Target, the putative small subunit of thiolase DitF from Halococcus (possibly one domain of it): MRGTTREEIFPLPEKGIDTAPFWEACNRHELVVQQCADCGALRHPPTPVCPDCRSYEVDWADVPGTGEIYTYTTTHYAASPAHEDHTPYNVSIVLLDGTEDIRLITQVVDIDPESVEIGMPVEVVWEDVNEDTTVPLFRPS

Starting design, a 70-residue minibinder: RSLRERYDYVLDRAEYIDEDGRVLRVFARADPDAEDEDGPWMEFELHARNAEDPEEDFYRIFRYIYGHYF

Computed backbone of the complex, before any changes:
Amino acid sequence: MRGTTREEIFPLPEKGIDTAPFWEACNRHELVVQQCADCGALRHPPTPVCPDCRSYEVDWADVPGTGEIYTYTTTHYAASPAHEDHTPYNVSIVLLDGTEDIRLITQVVDIDPESVEIGMPVEVVWEDVNEDTTVPLFRPS
Amino acid sequence: RSLRERYDYVLDRAEYIDEDGRVLRVFARADPDAEDEDGPWMEFELHARNAEDPEEDFYRIFRYIYGHYF
Repeated sequence: MRGTTREEIFPLPEKGIDTAPFWEACNRHELVVQQCADCGALRHPPTPVCPDCRSYEVDWADVPGTGEIYTYTTTHYAASPAHEDHTPYNVSIVLLDGTEDIRLITQVVDIDPESVEIGMPVEVVWEDVNEDTTVPLFRPS
Repeated sequence: RSLRERYDYVLDRAEYIDEDGRVLRVFARADPDAEDEDGPWMEFELHARNAEDPEEDFYRIFRYIYGHYF
């Protein structure tokens, strides 16, 4: 069985003390975000201190695997004759359903990049990069 | 001042191309170690939901491309 091509194209995520629970949940195909244990505010990306109440007490909450495109890119490539031909990566920001402001940076897959639009509904699809790393990607739903 | 100084990546320039300030065209080098200023350029358009977001959204997307998923 072959390994995944993601390792050859994107650097793998660095997993730190504040972010490890997010990546551990991804290995179970679950999305989680931080929730302040004192005031209940959801937040992403992970931080050691709640921006709302300054608490250091952190919980993790499951969030839906659905959302909509908040910001997207359309890639224009400068061609180079020495270049191996790689499809440009479209990177987008997804606003998760049921949340006020939880936004994930991700790739949108299974769509012509020129068809991506703000507000387009999307759903998570998991890329199991290797035994230790799974990343959330999104596709049109 | 420049996004390059923030992140040790080569970003040459970014400019708004629409009247509402929601579309940012970005010119960046594909190889951050390249010394040739005429070398391969990555050019993309970022389309933001809100006018006040495009530069921050670009920052997050650019970092993701180089392995900073947050």

The site centers on a target strand running from Glu68 to Ala78. The binder's second strand pairs with it, while the binder's second helix lies across target Val91, Ile93 and Ile105, near Arg103. The binder's terminal Phe70 sits among target Thr19, Phe22, Trp23, His44, Pro45 and Pro46. All structures and binding effects described here are computed rather than measured. Each round modifies the reference, the best design up to that point, and is compared with it.

Round 1 combines Arg29Pro and Ala48Leu, and predicted binding goes up. Position 29, in the binder's first strand, has no persistent target contact with either side chain, and loop position 48 only grazes target Tyr70, Thr71 and Ile118 before and after. Elsewhere, binder Glu56 and Asp57 gain salt bridges to target Arg103, while binder Tyr69 loses its hydrogen bond to target Arg6. The benefit may be indirect and cannot be assigned to either replacement. Both enter the reference.

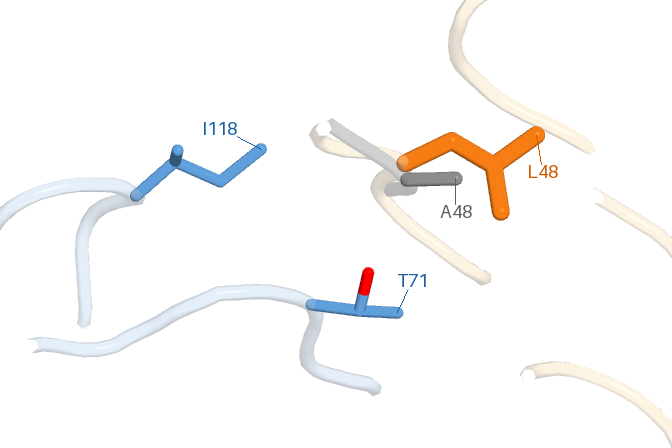
Ala48Leu beside target Thr71 and Ile118, with the old side chain in gray, the new one in orange and target residues in blue. Throughout, dashed lines are the polar contacts of just the one model drawn; a bond that most other predictions lack is treated as absent in the text.

In round 2, Asp53Glu renders the binder neither more nor less potent in the prediction. The replacement lengthens an acidic loop side chain that has no stable contact with the target in either form. The reference is unchanged.

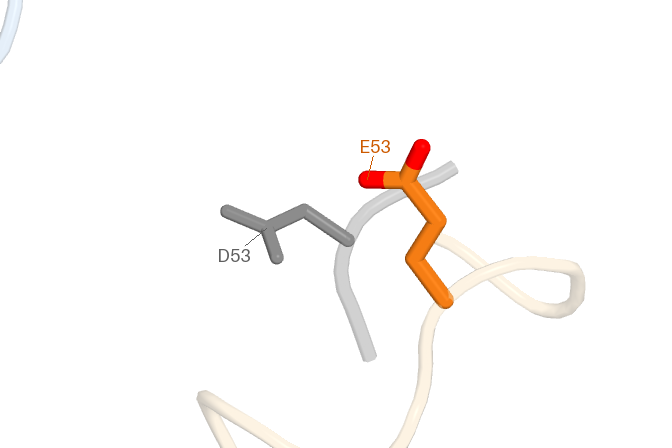
Asp53Glu, with no target residue near enough to be drawn.

For round 3, Ile17Leu with Leu46Phe, the computed effect on binding is neutral. Loop position 17 stays clear of the target. On the pairing strand, binder Leu46 only brushes target Thr71, Tyr72 and Thr73, whereas Phe46 rests against Thr73. Binder Phe44 loses its own contact with that threonine, so one contact may simply substitute for another. Neither replacement is kept.

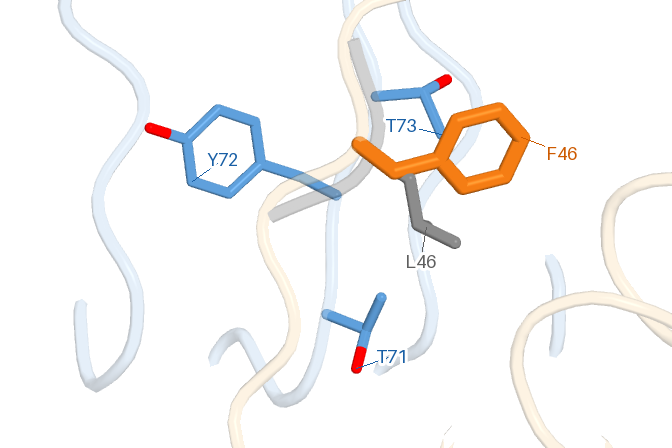
Leu46Phe with target Thr71, Tyr72 and Thr73.

Round 4 introduces Asp57Thr and Phe70Met, and predicted binding goes down. In the binder's second helix, Asp57 touches target Tyr70 and Ile93, hydrogen-bonds to Thr71 and forms a salt bridge with Arg103; threonine retains only a contact with Thr71. At the terminus, Met70 meets the same pocket residues as phenylalanine, but without a flat, rigid ring. Either the lost polar interactions or a poorer pocket fit could be responsible, and the pair is discarded.

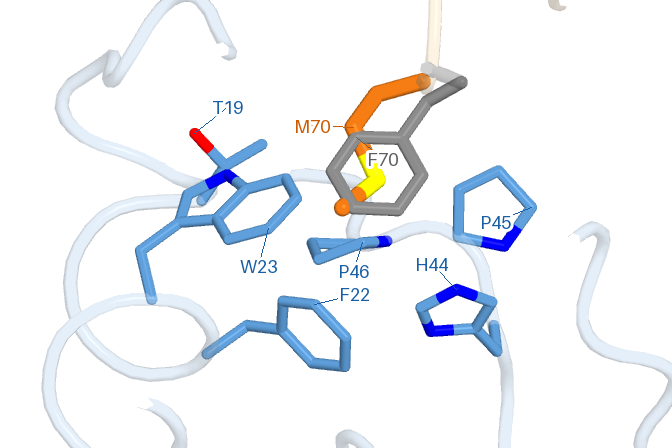
Phe70Met among target Thr19, Phe22, Trp23, His44, Pro45 and Pro46.

In round 5, Glu43Ala and His68Phe leave the binder less potent as modeled. Strand position 43 keeps its backbone hydrogen bond to target His76, and alanine also lies against that residue. In the binder's tail, His68 lightly touches target Pro11, while phenylalanine finds no lasting partner. Hydrogen bonds from binder Arg49 to the backbone of target Tyr70 and from binder Tyr64 to target Gln107 disappear. Local contacts explain little of the decline, and the reference stands.

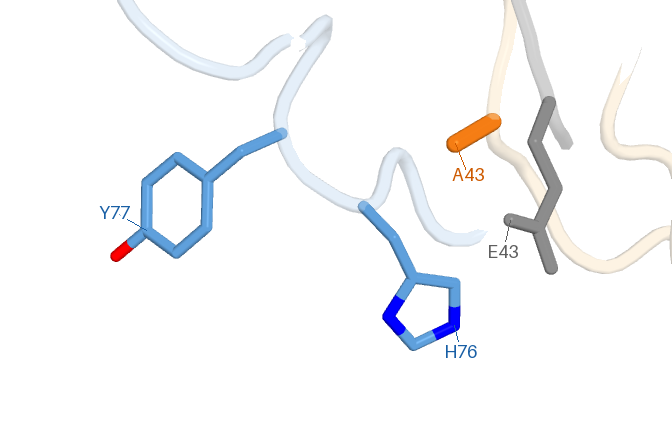
Glu43Ala with target His76 and Tyr77.

Round 6 makes the single replacement Phe44Met, which is computed to favor binding. Both side chains extend from the pairing strand onto target Thr73 and Thr75. Flexible methionine may adapt to these small, branched residues better than a rigid ring does. Binder Ile65 also gains contact with target Val91, while the backbone hydrogen bonds of binder Arg49 rearrange. Met44 joins the reference.

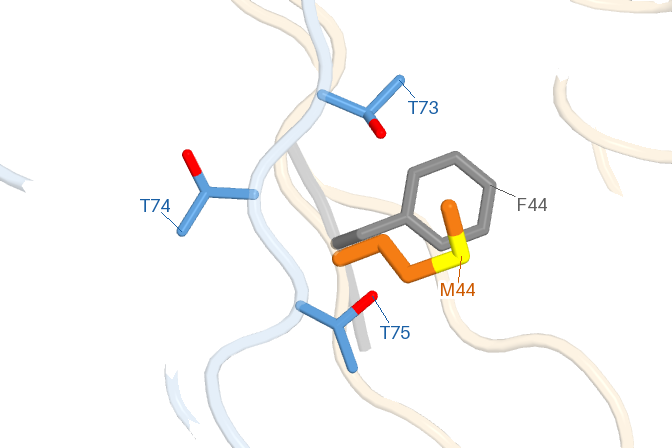
Phe44Met with target Thr73, Thr74 and Thr75.

With Asp57Asn in round 7, predicted binding stays put. Asparagine preserves the contact with target Ile93, adds one with Thr71, and exchanges the salt bridge to Arg103 for a hydrogen bond. The negative charge therefore appears dispensable when a polar group of similar size still reaches the arginine. The reference retains Asp57.

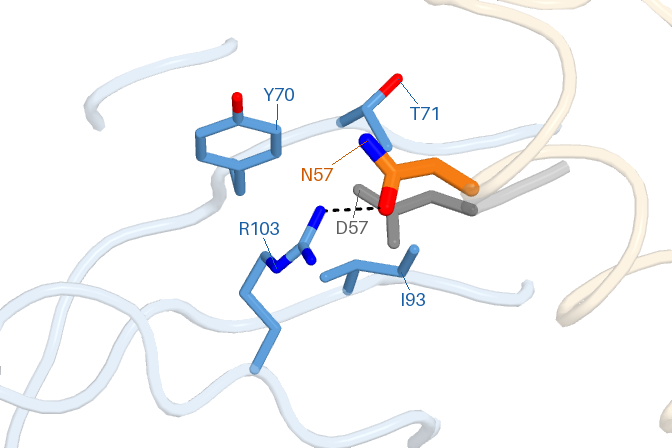
Asp57Asn with target Tyr70, Thr71, Ile93 and Arg103.

In round 8, Ile65Glu renders the binder far less potent in the prediction. Ile65, late in the second helix, lies against target Val91, whereas the variant cannot be placed reliably on the target. A carboxylate in this nonpolar setting would probably give up water without finding a compensating partner. Isoleucine stays.

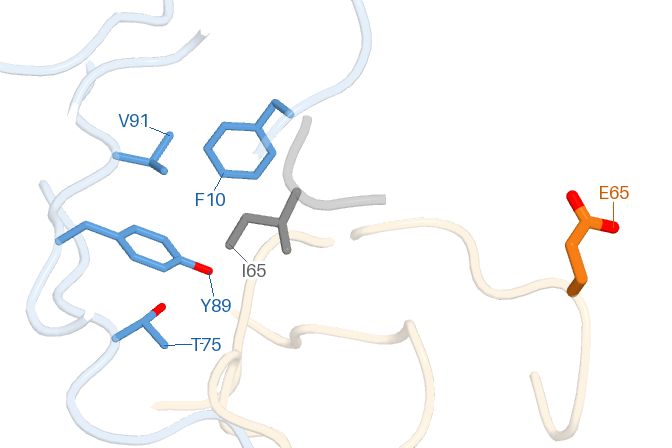
Ile65Glu laid onto the earlier design's pose, with target Phe10, Thr75, Tyr89 and Val91.

For round 9, Phe70Tyr, the computed effect is strongly unfavorable. Phenylalanine occupies the pocket lined by target Phe22, Trp23, Pro45 and their neighbors, but tyrosine yields no trustworthy binding geometry. Since the two differ only by a hydroxyl, the pocket likely lacks either room or a hydrogen-bonding partner for that group. The replacement is dropped.

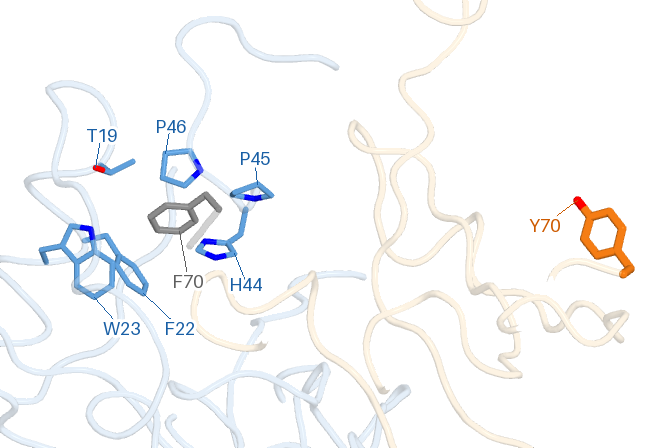
Phe70Tyr laid onto the earlier design's pose, among target Thr19, Phe22, Trp23, His44, Pro45 and Pro46.

Round 10 pairs Glu45Leu with Phe70Ile, and predicted binding falls. Leu45 maintains backbone pairing with target Thr74 but loses the hydrogen bond and close contact that glutamate makes with target His76. Ile70 reaches the same pocket residues as phenylalanine, although it may fill the space less completely. Binder Tyr69 gains interactions with target Pro11, which do not make up the difference. The replacements cannot be judged separately, and neither is kept.

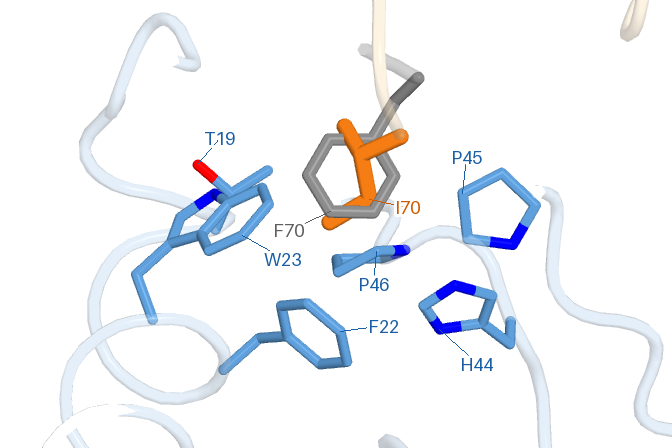
Phe70Ile among target Thr19, Phe22, Trp23, His44, Pro45 and Pro46.

In round 11, Pro40Asp and Ile65Tyr make the modeled binder much less potent. In the reference, binder Pro40 touches target Ala79 just ahead of the pairing strand, and Ile65 meets target Val91. The variant's placement is too uncertain to assign contacts. Tyrosine may be too bulky or polar at position 65, in keeping with round 8, but removing the rigid proline could also contribute. The reference holds.

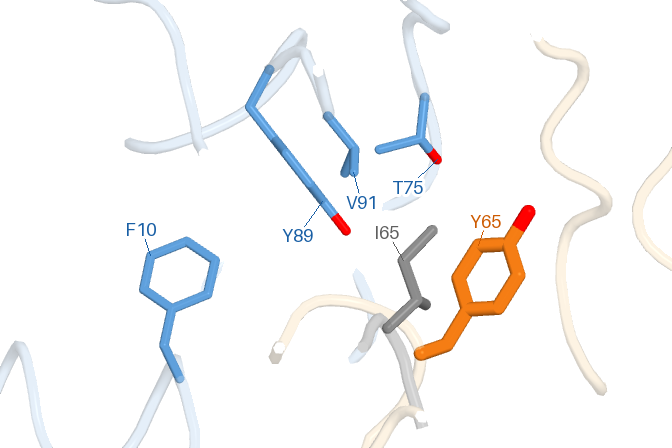
Ile65Tyr with target Phe10, Thr75, Tyr89 and Val91.

Round 12 tests Asp57Glu with Arg60His, a combination computed to be highly unfavorable. No dependable complex emerges. In the reference, both helix residues engage target Arg103: Asp57 by a salt bridge, and Arg60 by a hydrogen bond to its backbone despite the nearby like charge. Arg60 also lies along target Ile105. Glutamate may overshoot, or histidine may fall short. Neither is carried forward.

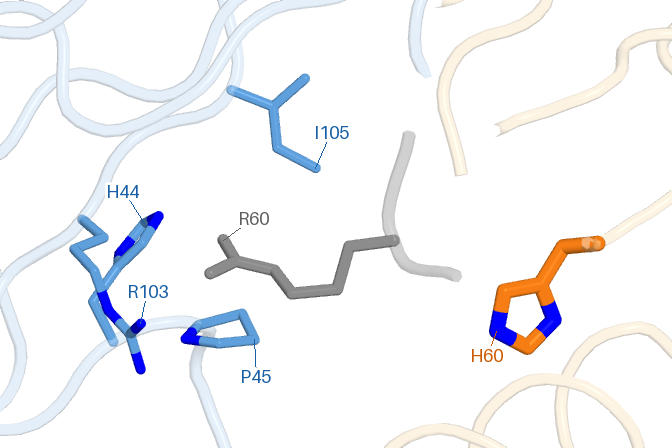
Arg60His laid onto the earlier design's pose, with target His44, Pro45, Arg103 and Ile105.

With Leu48Tyr and Asp57Glu in round 13, predicted binding drops sharply. Binder Leu48 only skims target Ile118, while Asp57 engages target Ile93 and Arg103; the variant again has no reliable placement. Asp57Glu is common to this round and the previous one, which suggests that extra length at position 57 is poorly accommodated, although it is not tested alone here. The pair is set aside.

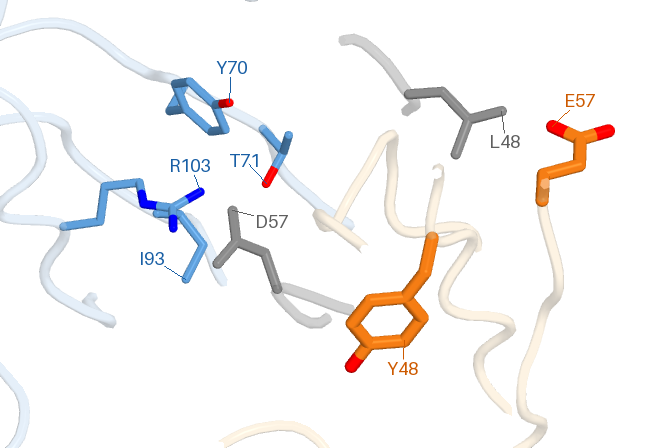
Asp57Glu and Leu48Tyr laid onto the earlier design's pose, with target Tyr70, Thr71, Ile93 and Arg103.

In round 14, Tyr9Glu and Asp53Glu render the binder more potent in the prediction. Neither position, in the first helix and a loop respectively, holds a contact with the target before or after. Binder Tyr64 gains a hydrogen bond to target Arg6, and binder Arg49 loses one to the backbone of target Ile69. Asp53Glu alone is neutral on an earlier reference, which points tentatively to Tyr9Glu or the combination, but the contacts offer no clear mechanism. Both enter the reference.

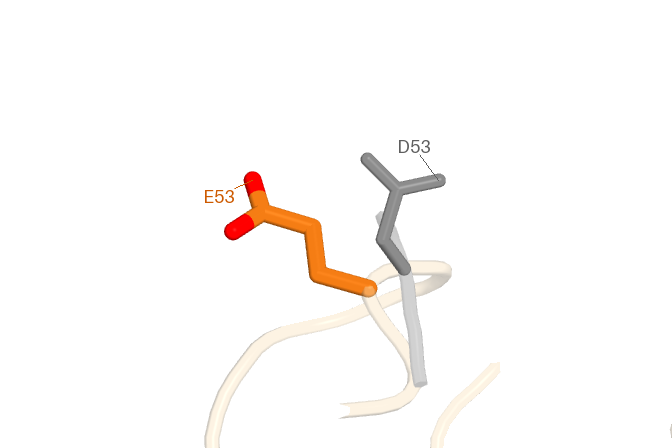
Asp53Glu, with no target residue within drawing range.

For round 15, Phe58Leu with Arg60Ala, the computed effect is unfavorable. Binder Phe58 reaches from the second helix to target Thr71 and Thr73, contacts that the smaller leucine does not sustain. Ala60 still touches target Ile105 but cannot hydrogen-bond to the backbone of Arg103. Binder Pro40 and Met42 also lose contact with target Ala79 and Ala78. Either shortened side chain could account for the decline, and the reference is unchanged.

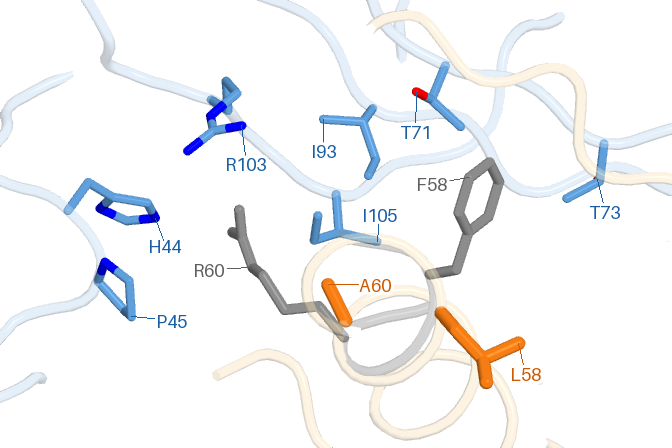
Arg60Ala and Phe58Leu with target residues including Thr71, Thr73, Arg103 and Ile105.

Round 16 combines Phe27Pro and Phe58Leu, and predicted binding goes down steeply. Leu58 again loses target Thr71 and Thr73, and binder Met44 releases target Thr75. Position 27 has no sustained target contact with either residue, but it lies in the binder's first strand, where proline removes a backbone hydrogen-bond donor and could distort the sheet. This may explain the size of the loss, though the pairing leaves it uncertain. Neither replacement is retained.

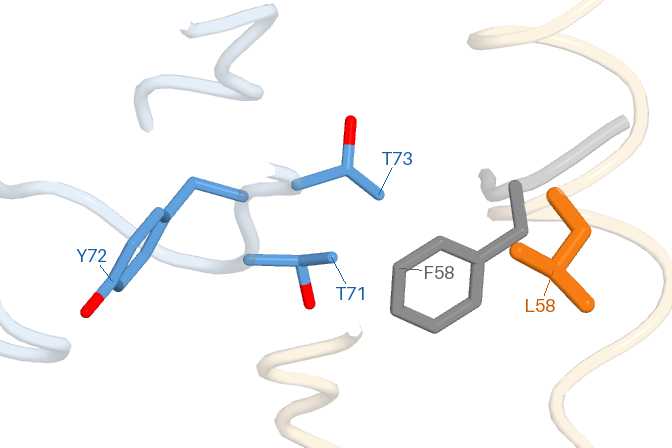
Phe58Leu with target Thr71, Tyr72 and Thr73.

In round 17, Arg60Ala alone renders the binder less potent as modeled. Alanine keeps contact with target Ile105 and removes the like charge near Arg103, but gives up the hydrogen bond to that residue's backbone. Binder Met44 and Phe58 also lose contact with target Thr73 and Thr71, respectively. Arginine's reach and hydrogen bonding thus appear to outweigh the repulsion, and its loss could suffice to explain round 15. Arg60 stays.

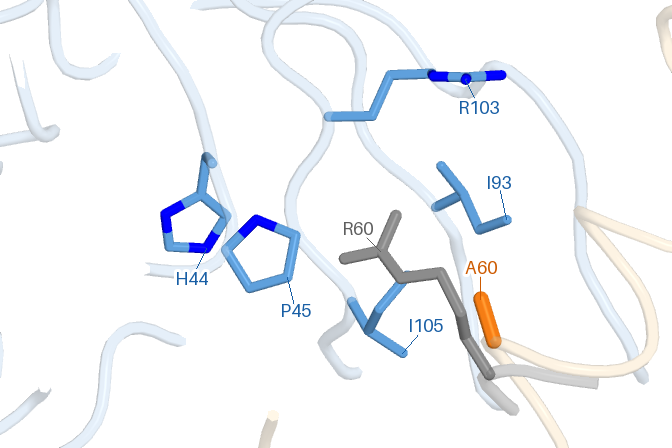
Arg60Ala with target His44, Pro45, Ile93, Arg103 and Ile105.

The best design overall is that of round 14, carrying Tyr9Glu, Arg29Pro, Phe44Met, Ala48Leu and Asp53Glu. It is predicted to bind far better than the starting design, with a confidently modeled interface.

Final design: RSLRERYDEVLDRAEYIDEDGRVLRVFAPADPDAEDEDGPWMEMELHLRNAEEPEEDFYRIFRYIYGHYF

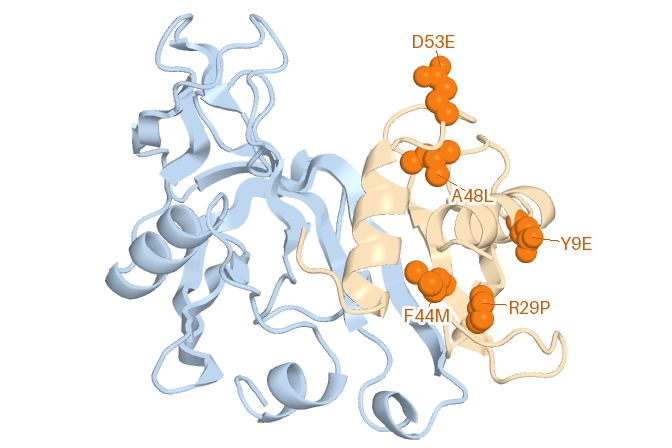
The final complex, with the target in pale blue, the binder in pale orange and side chains that differ from the start as orange spheres.

For this target, the predictions favor a binder strand, residues 41 to 47, that pairs with the target backbone from Tyr72 to Ala79, with flexible methionine at position 44 over target Thr73 and Thr75. The best design also keeps binder Glu45 against target His76 and binder Arg49 in a salt bridge with target Glu68. Along the binder's helix, the predictions favor a short polar residue at 57, aspartate or asparagine, facing target Arg103, and arginine at 60 to reach that residue's backbone. Binder Phe58, Ile61, Tyr64 and Ile65 cover the largely nonpolar surface around target Thr73, Val91, Ile93 and Ile105. In the tail, Tyr69 rests against target Pro13 and Trp23, and phenylalanine is the preferred occupant of the adjoining pocket at position 70.

The clearest things to avoid, according to single replacements, are a negative charge at binder position 65, a ring hydroxyl at 70 and truncation of Arg60. Paired replacements argue less directly against glutamate or threonine at 57, leucine at 58, tyrosine at 65, nonaromatic residues at 70 and proline at 27. Positions away from the interface can also shift predicted binding, in ways the contacts do not explain.